# Reading a minibinder interface on a DUF3237 protein

The target is a DUF3237 domain-containing protein from the Patescibacteria group, possibly a single domain of it. The site is an exposed helix with neighboring loops and strands, which the 78-residue binder meets with its second and third helices.

Target sequence: MTEETDKLLTKGLQEGFAGRSVIQNVERGGFTIKSSHFKDGDGNVYHDEWSADRAGGGQEIVKVGETSSTRVYAGGTISPGKLKLLGISEGDVMIFLKKQITENKGKIRLHTNFEPEPEGDWQYSYRILDTDKEIPLTVGKELIKYKGKLVFVHDFIISPID

Starting binder: MDPVQQAFYEVMKEMVEKLADKMEPEDLMIAAFILQYGDPTPIQIKWFAKILDKVEPGAGKEFLKLAEERLKELEAKQ

Computed backbone of the complex, before any changes:
């Protein structure tokens, strides 16, 4: 993965899911899914499509010149009933996630660990589970804990598109 | 919407309208997400107050005071 690819994955995430870009409903094979799209000043493209509010999965695709890459993901929050027992909502978890994405540009969902100090009762972590230099791949896991209990997981795979 | 949530939501909206031009873009986006959910929780209220303190020291405390006053007004109308 190139530095330009990593920058575009970061910027597209911040403009799309965590930002002000219009999130659209799109039709794919008879399903309504969500979409976010961003094009930078150099004509590079970021596109994200996902099927989930609380849990599910999606795929981010970036194109920098002739090089394309994907970051696929799946996961979400624990069940609403379990969140209620902890005294929090899905909204609490998702807003905390958006805070981490917004505040920690270039540090999450990429190729290195990121485990900041807890913010009160909330703890974010992103850990690399596996890499492959020949394909190449990065496999990462993102966790959110509230009062030491797991409330959110996303698994990521970053891969070239060839 | 219960009166507590209504009071905080209304004052949050007023504070964003008043202070948006002074907020960092990232903080404004977080504040907007809280308002989009429309049902502020105690955790979200704390986060919002911290965003305001970054804009002006003491603004978070002023927000909480105004929301408590708004709650009393709403409860007096019941």

All structures and outcomes here are computed, not measured, with each effect judged by comparing predicted interfaces. Each variant is compared with the parent sequence, the best design up to that point.

## 1. D39E

Q: What does D39E do in the binder's loop?

A: Predicted affinity is essentially unchanged. Neither acidic side chain touches the target steadily. Binder D27 is no longer close to the like-charged target E103, without evident benefit. The parent sequence stays.

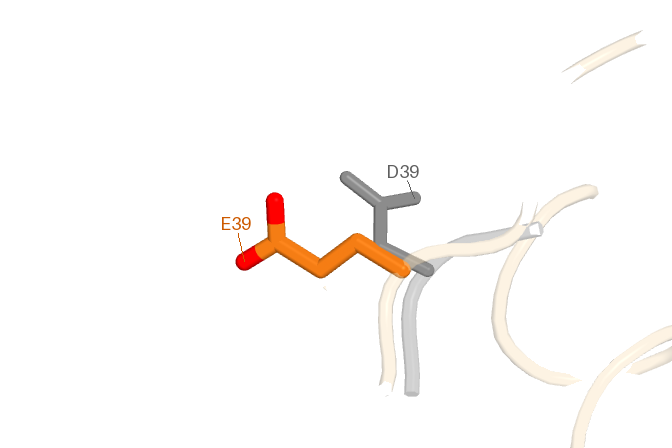
D39E, with no target residue near enough to draw; close-ups show old side chains in gray, new ones in orange and target residues in blue. Throughout, dashed lines are the polar contacts of just the one model drawn; the text goes by what most predictions agree on, which may be fewer bonds.

## 2. I43M+Q44Y

Q: How does I43M+Q44Y fare in helix 3?

A: It is a poorer predicted binder and is dropped. Binder I43 packs against target I88, D92, W122 and Y146, while binder Q44 hydrogen-bonds to target D92 and touches I95. The variant cannot be placed reliably, and either mutation could be responsible.

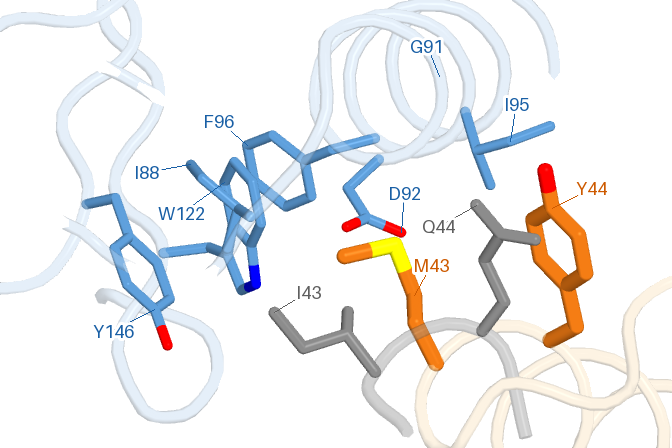
I43M+Q44Y near target I88, D92, I95, W122 and Y146.

## 3. I43S

Q: What about I43S alone?

A: Predicted affinity decreases, so isoleucine stays. The binding position again becomes uncertain. Small, polar serine probably cannot fill the largely hydrophobic patch that isoleucine covers.

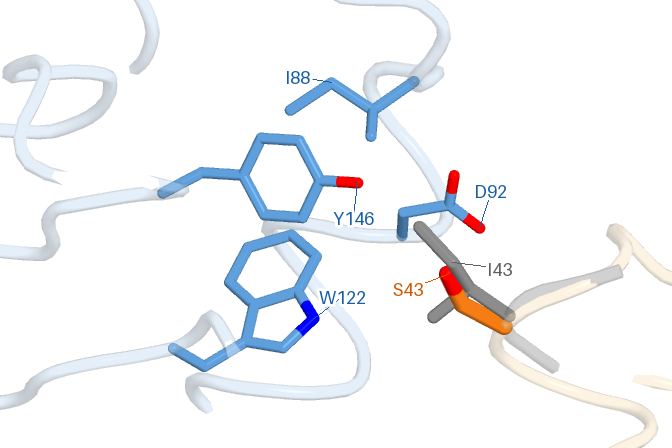
I43S laid onto the earlier design's pose, beside target I88, D92, W122 and Y146.

## 4. A32G+D39E

Q: What happens with A32G+D39E?

A: The pair is favored by the calculation and enters the parent sequence. Neither position steadily touches the target, before or after, so contacts do not explain the gain. Since D39E alone makes little difference, A32G in helix 2 seems to matter, by itself or in combination.

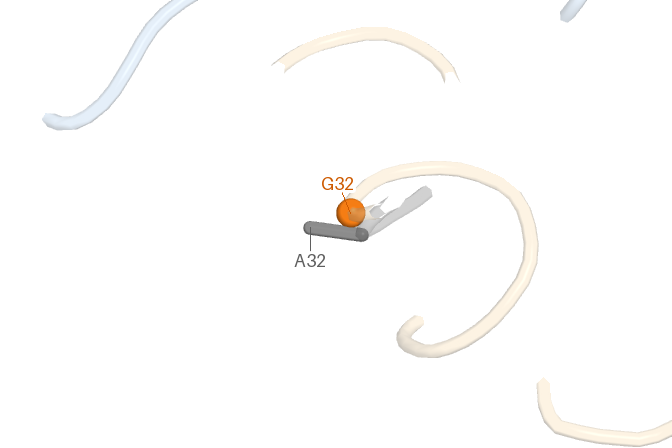
A32G, with no target residue near enough to draw.

## 5. F33K+I34L

Q: How does helix 2 respond to F33K+I34L?

A: This variant is far less likely to bind, by the model, and is discarded. In the parent sequence, F33 rests on target A18 and K98, and I34 on target I95. No dependable arrangement remains. Replacing a ring with a positive charge beside a target lysine is a plausible cause, but the two mutations are not separated here.

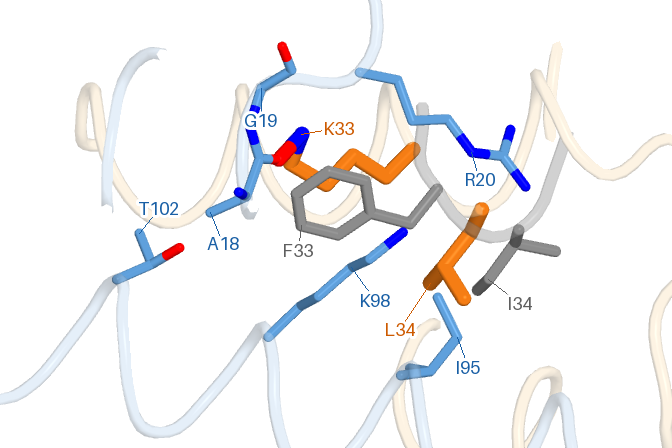
F33K+I34L near target A18, I95, K98 and T102.

## 6. M29Q

Q: What is the effect of M29Q in helix 2?

A: Predicted affinity increases, and the mutation is kept. Glutamine preserves methionine's packing on target T102 and adds a hydrogen bond to the backbone of target A18. Binder I30 also gains contact with target E103. An amide of similar reach probably suits this spot because it can pair with the target's loop backbone.

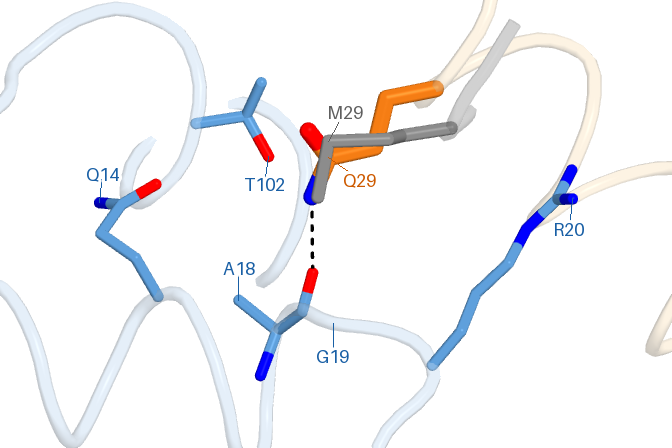
M29Q near target Q14, A18, G19, R20 and T102.

## 7. E26Y

Q: What follows from E26Y in helix 2?

A: The calculation disfavors it, so glutamate stays. Both side chains touch target T102, but with tyrosine, binder Q29 loses its contacts with target A18 and T102, and binder I30 leaves target E103. New packing by binder Y37 and W47 apparently does not compensate. The bulky ring may shift this end of the helix.

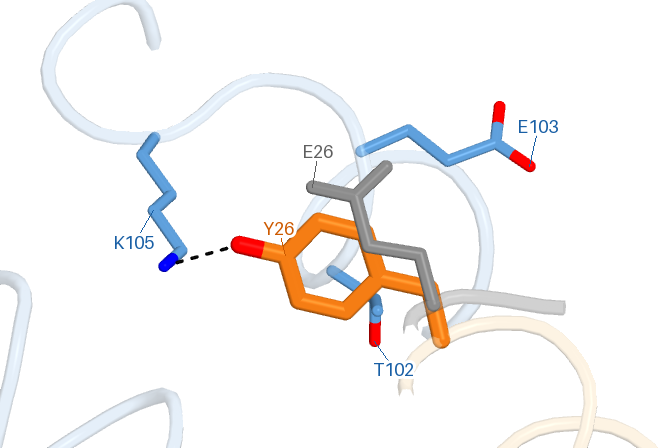
E26Y near target T102, E103 and K105.

## 8. E26P+Y37F

Q: How does E26P+Y37F compare?

A: Predicted affinity is much lower, and neither mutation is kept. Proline only grazes target T102 and E103, where glutamate packs on T102. Phenylalanine retains tyrosine's contacts with target G91 and I95. The visible loss is at position 26, but the missing tyrosine hydroxyl could also matter.

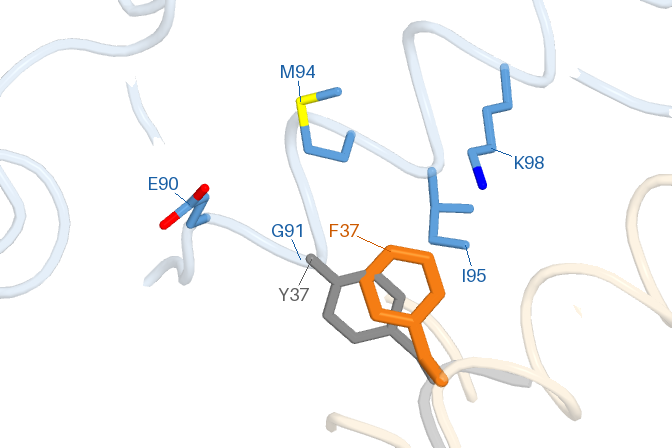
Y37F near target G91, M94, I95 and K98.

## 9. F33Y

Q: What does F33Y change?

A: It gives a better predicted binder, which becomes the parent sequence. The ring stays on target A18 and K98 and now reaches I95, while the new hydroxyl allows hydrogen bonds to target T102 and the A18 backbone. Binder Y37 also picks up target M94. Either the extra packing or the polar bonds could account for the gain.

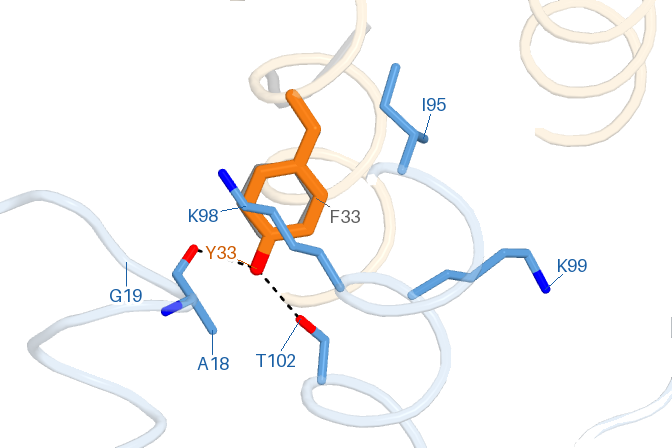
F33Y near target A18, I95, K98 and T102.

## 10. I43S

Q: How does I43S fare in this parent sequence?

A: It is less likely to bind, by the model, and is set aside. Serine just brushes target D92 and W122 and loses I88 and Y146, consistent with an underfilled patch. Elsewhere, binder I30 gains target T102, while binder Y37 loses target M94.

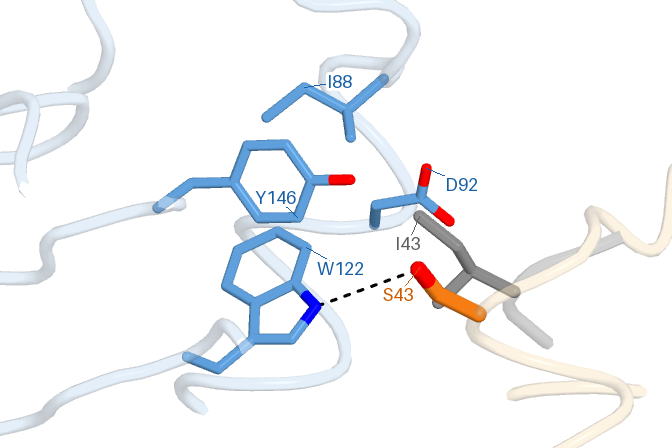
I43S near target I88, D92, W122 and Y146.

## 11. I43E

Q: And I43E?

A: Predicted affinity decreases sharply, so the parent sequence stands. The model cannot settle on a placement. Glutamate would bring a negative charge among hydrophobic groups and next to target D92, which is probably costly on both counts.

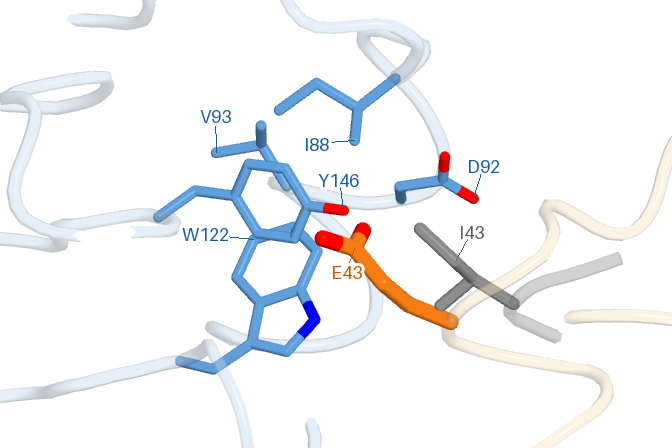
I43E laid onto the earlier design's pose, beside target I88, D92, V93, W122 and Y146.

## 12. I43T

Q: What does I43T do?

A: It is strongly disfavored by the calculation and is dropped. Threonine is branched like isoleucine but shorter and more polar, keeping target D92 and W122 without reaching I88 or Y146. Binder Y33 also loses target I95, and binder Y37 loses target M94. Incomplete filling is again a likely cost, though it does not explain why threonine fares worse than serine.

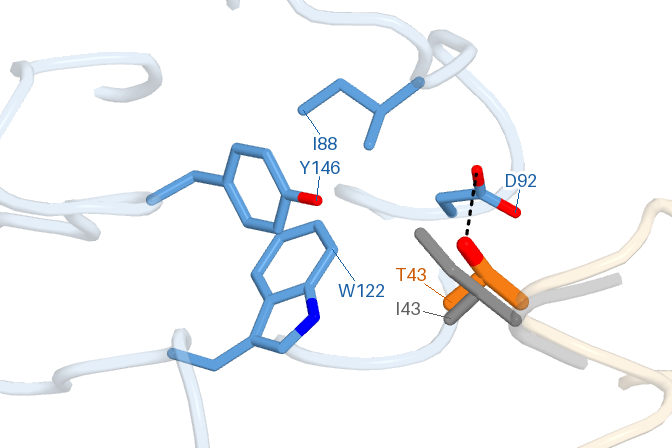
I43T near target I88, D92, W122 and Y146.

## 13. E26D+Y33F

Q: What comes of E26D+Y33F?

A: Predicted affinity is higher, and both mutations are carried forward. Aspartate, like the glutamate it replaces, packs on target T102 and forms a salt bridge with target K105. Phenylalanine gives up both hydrogen bonds but still covers target A18, I95 and K98. These contacts do not explain the gain. However, this sequence differs from variant 6 only by E26D and outranks it, suggesting that the shorter acid helps.

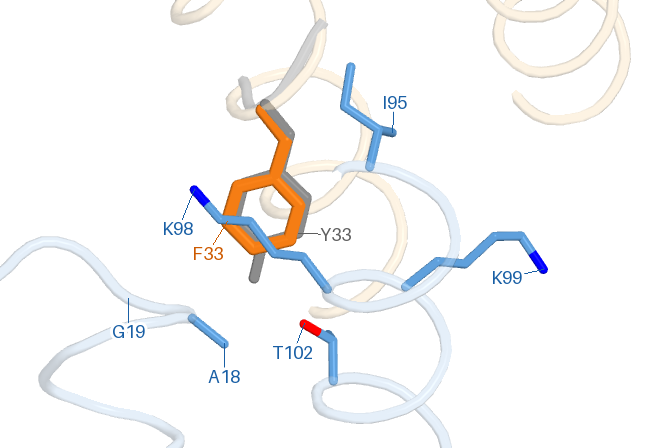
Y33F near target A18, I95, K98 and T102.

## 14. Y37E

Q: How does Y37E in helix 2 fare?

A: The result is a poorer predicted binder, and tyrosine stays. Its ring spans target G91, M94 and I95, whereas glutamate touches only I95. Binder F33 loses target I95 too. A narrow, charged side chain seems a poor cover for this nonpolar stretch.

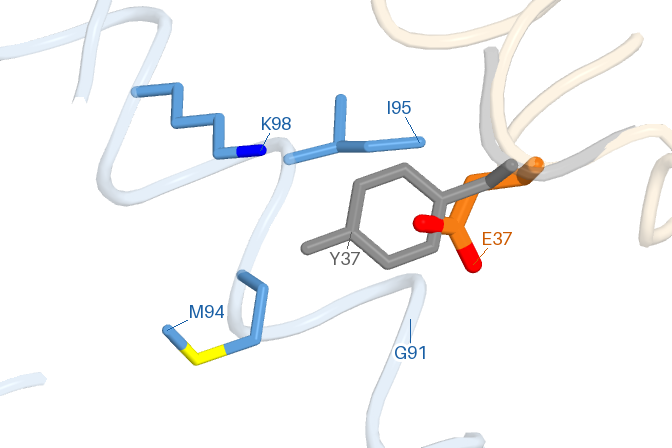
Y37E near target G91, M94, I95 and K98.

## 15. F33K

Q: What does F33K do on its own?

A: Predicted affinity is far lower, so it is not kept. Lysine touches target I95 and K98 but loses A18, and binder Q29 loses its hold on target A18 and T102. Binder I30 and W47 gain contacts with target lysines, and binder D27 moves away from target E103, without rescuing the design. Ring loss and repulsion from target K98 may both contribute.

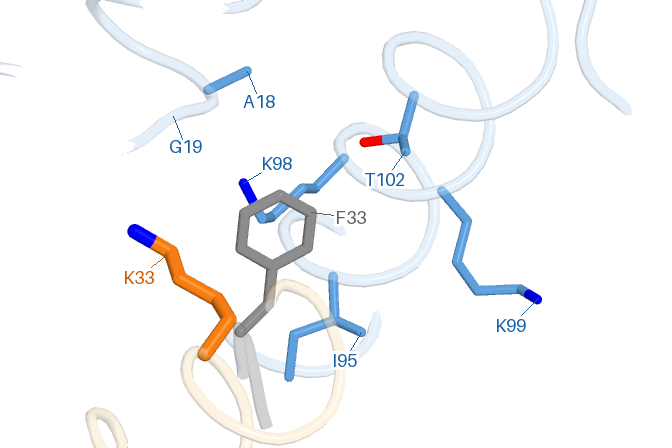
F33K near target A18, I95, K98 and K99.

## 16. Y37L

Q: What is the outcome of Y37L?

A: The variant is much less likely to bind, by the model, and is discarded. Leucine keeps target G91 and I95 but misses M94. Binder F33 loses target I95, although binder Q29 gains a hydrogen bond to target T102. Hydrophobicity alone appears insufficient, but the contacts do not explain why leucine fares worse than glutamate.

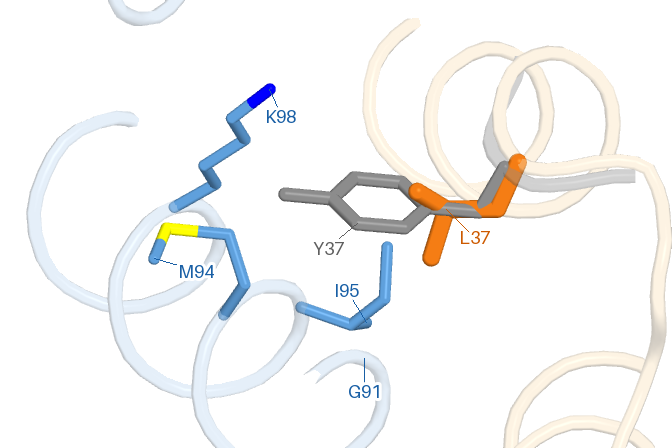
Y37L near target G91, M94, I95 and K98.

## The resulting design

The best design comes from variant 13 and carries E26D+M29Q+A32G+D39E. It is a far better predicted binder than the starting design, with a confidently modelled interface.

Final binder: MDPVQQAFYEVMKEMVEKLADKMEPDDLQIAGFILQYGEPTPIQIKWFAKILDKVEPGAGKEFLKLAEERLKELEAKQ

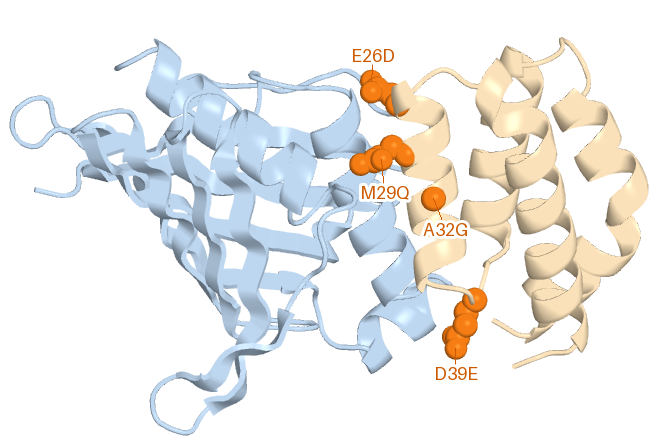
The final complex, with the target pale blue, the binder pale orange and side chains that differ from the start as orange spheres.

## What this target wants

The predictions favor a hydrophobic core with polar contacts at its edges. On the binder, the core calls for isoleucine at 43 against target I88, W122 and Y146, an aromatic ring at 33 over target A18, I95 and K98, and tyrosine at 37 across target G91, M94 and I95. Binder I30, I34 and W47 add packing, and binder T41 and Q44 hydrogen-bond to target D92, though none of these five is tested alone.

At the edge, the predictions favor glutamine at binder position 29, reaching the target's A18 backbone, and an acid at 26, preferably aspartate, facing target K105. They disfavor small polar or acidic side chains at binder position 43, lysine at 33, glutamate or leucine at 37, and tyrosine at 26.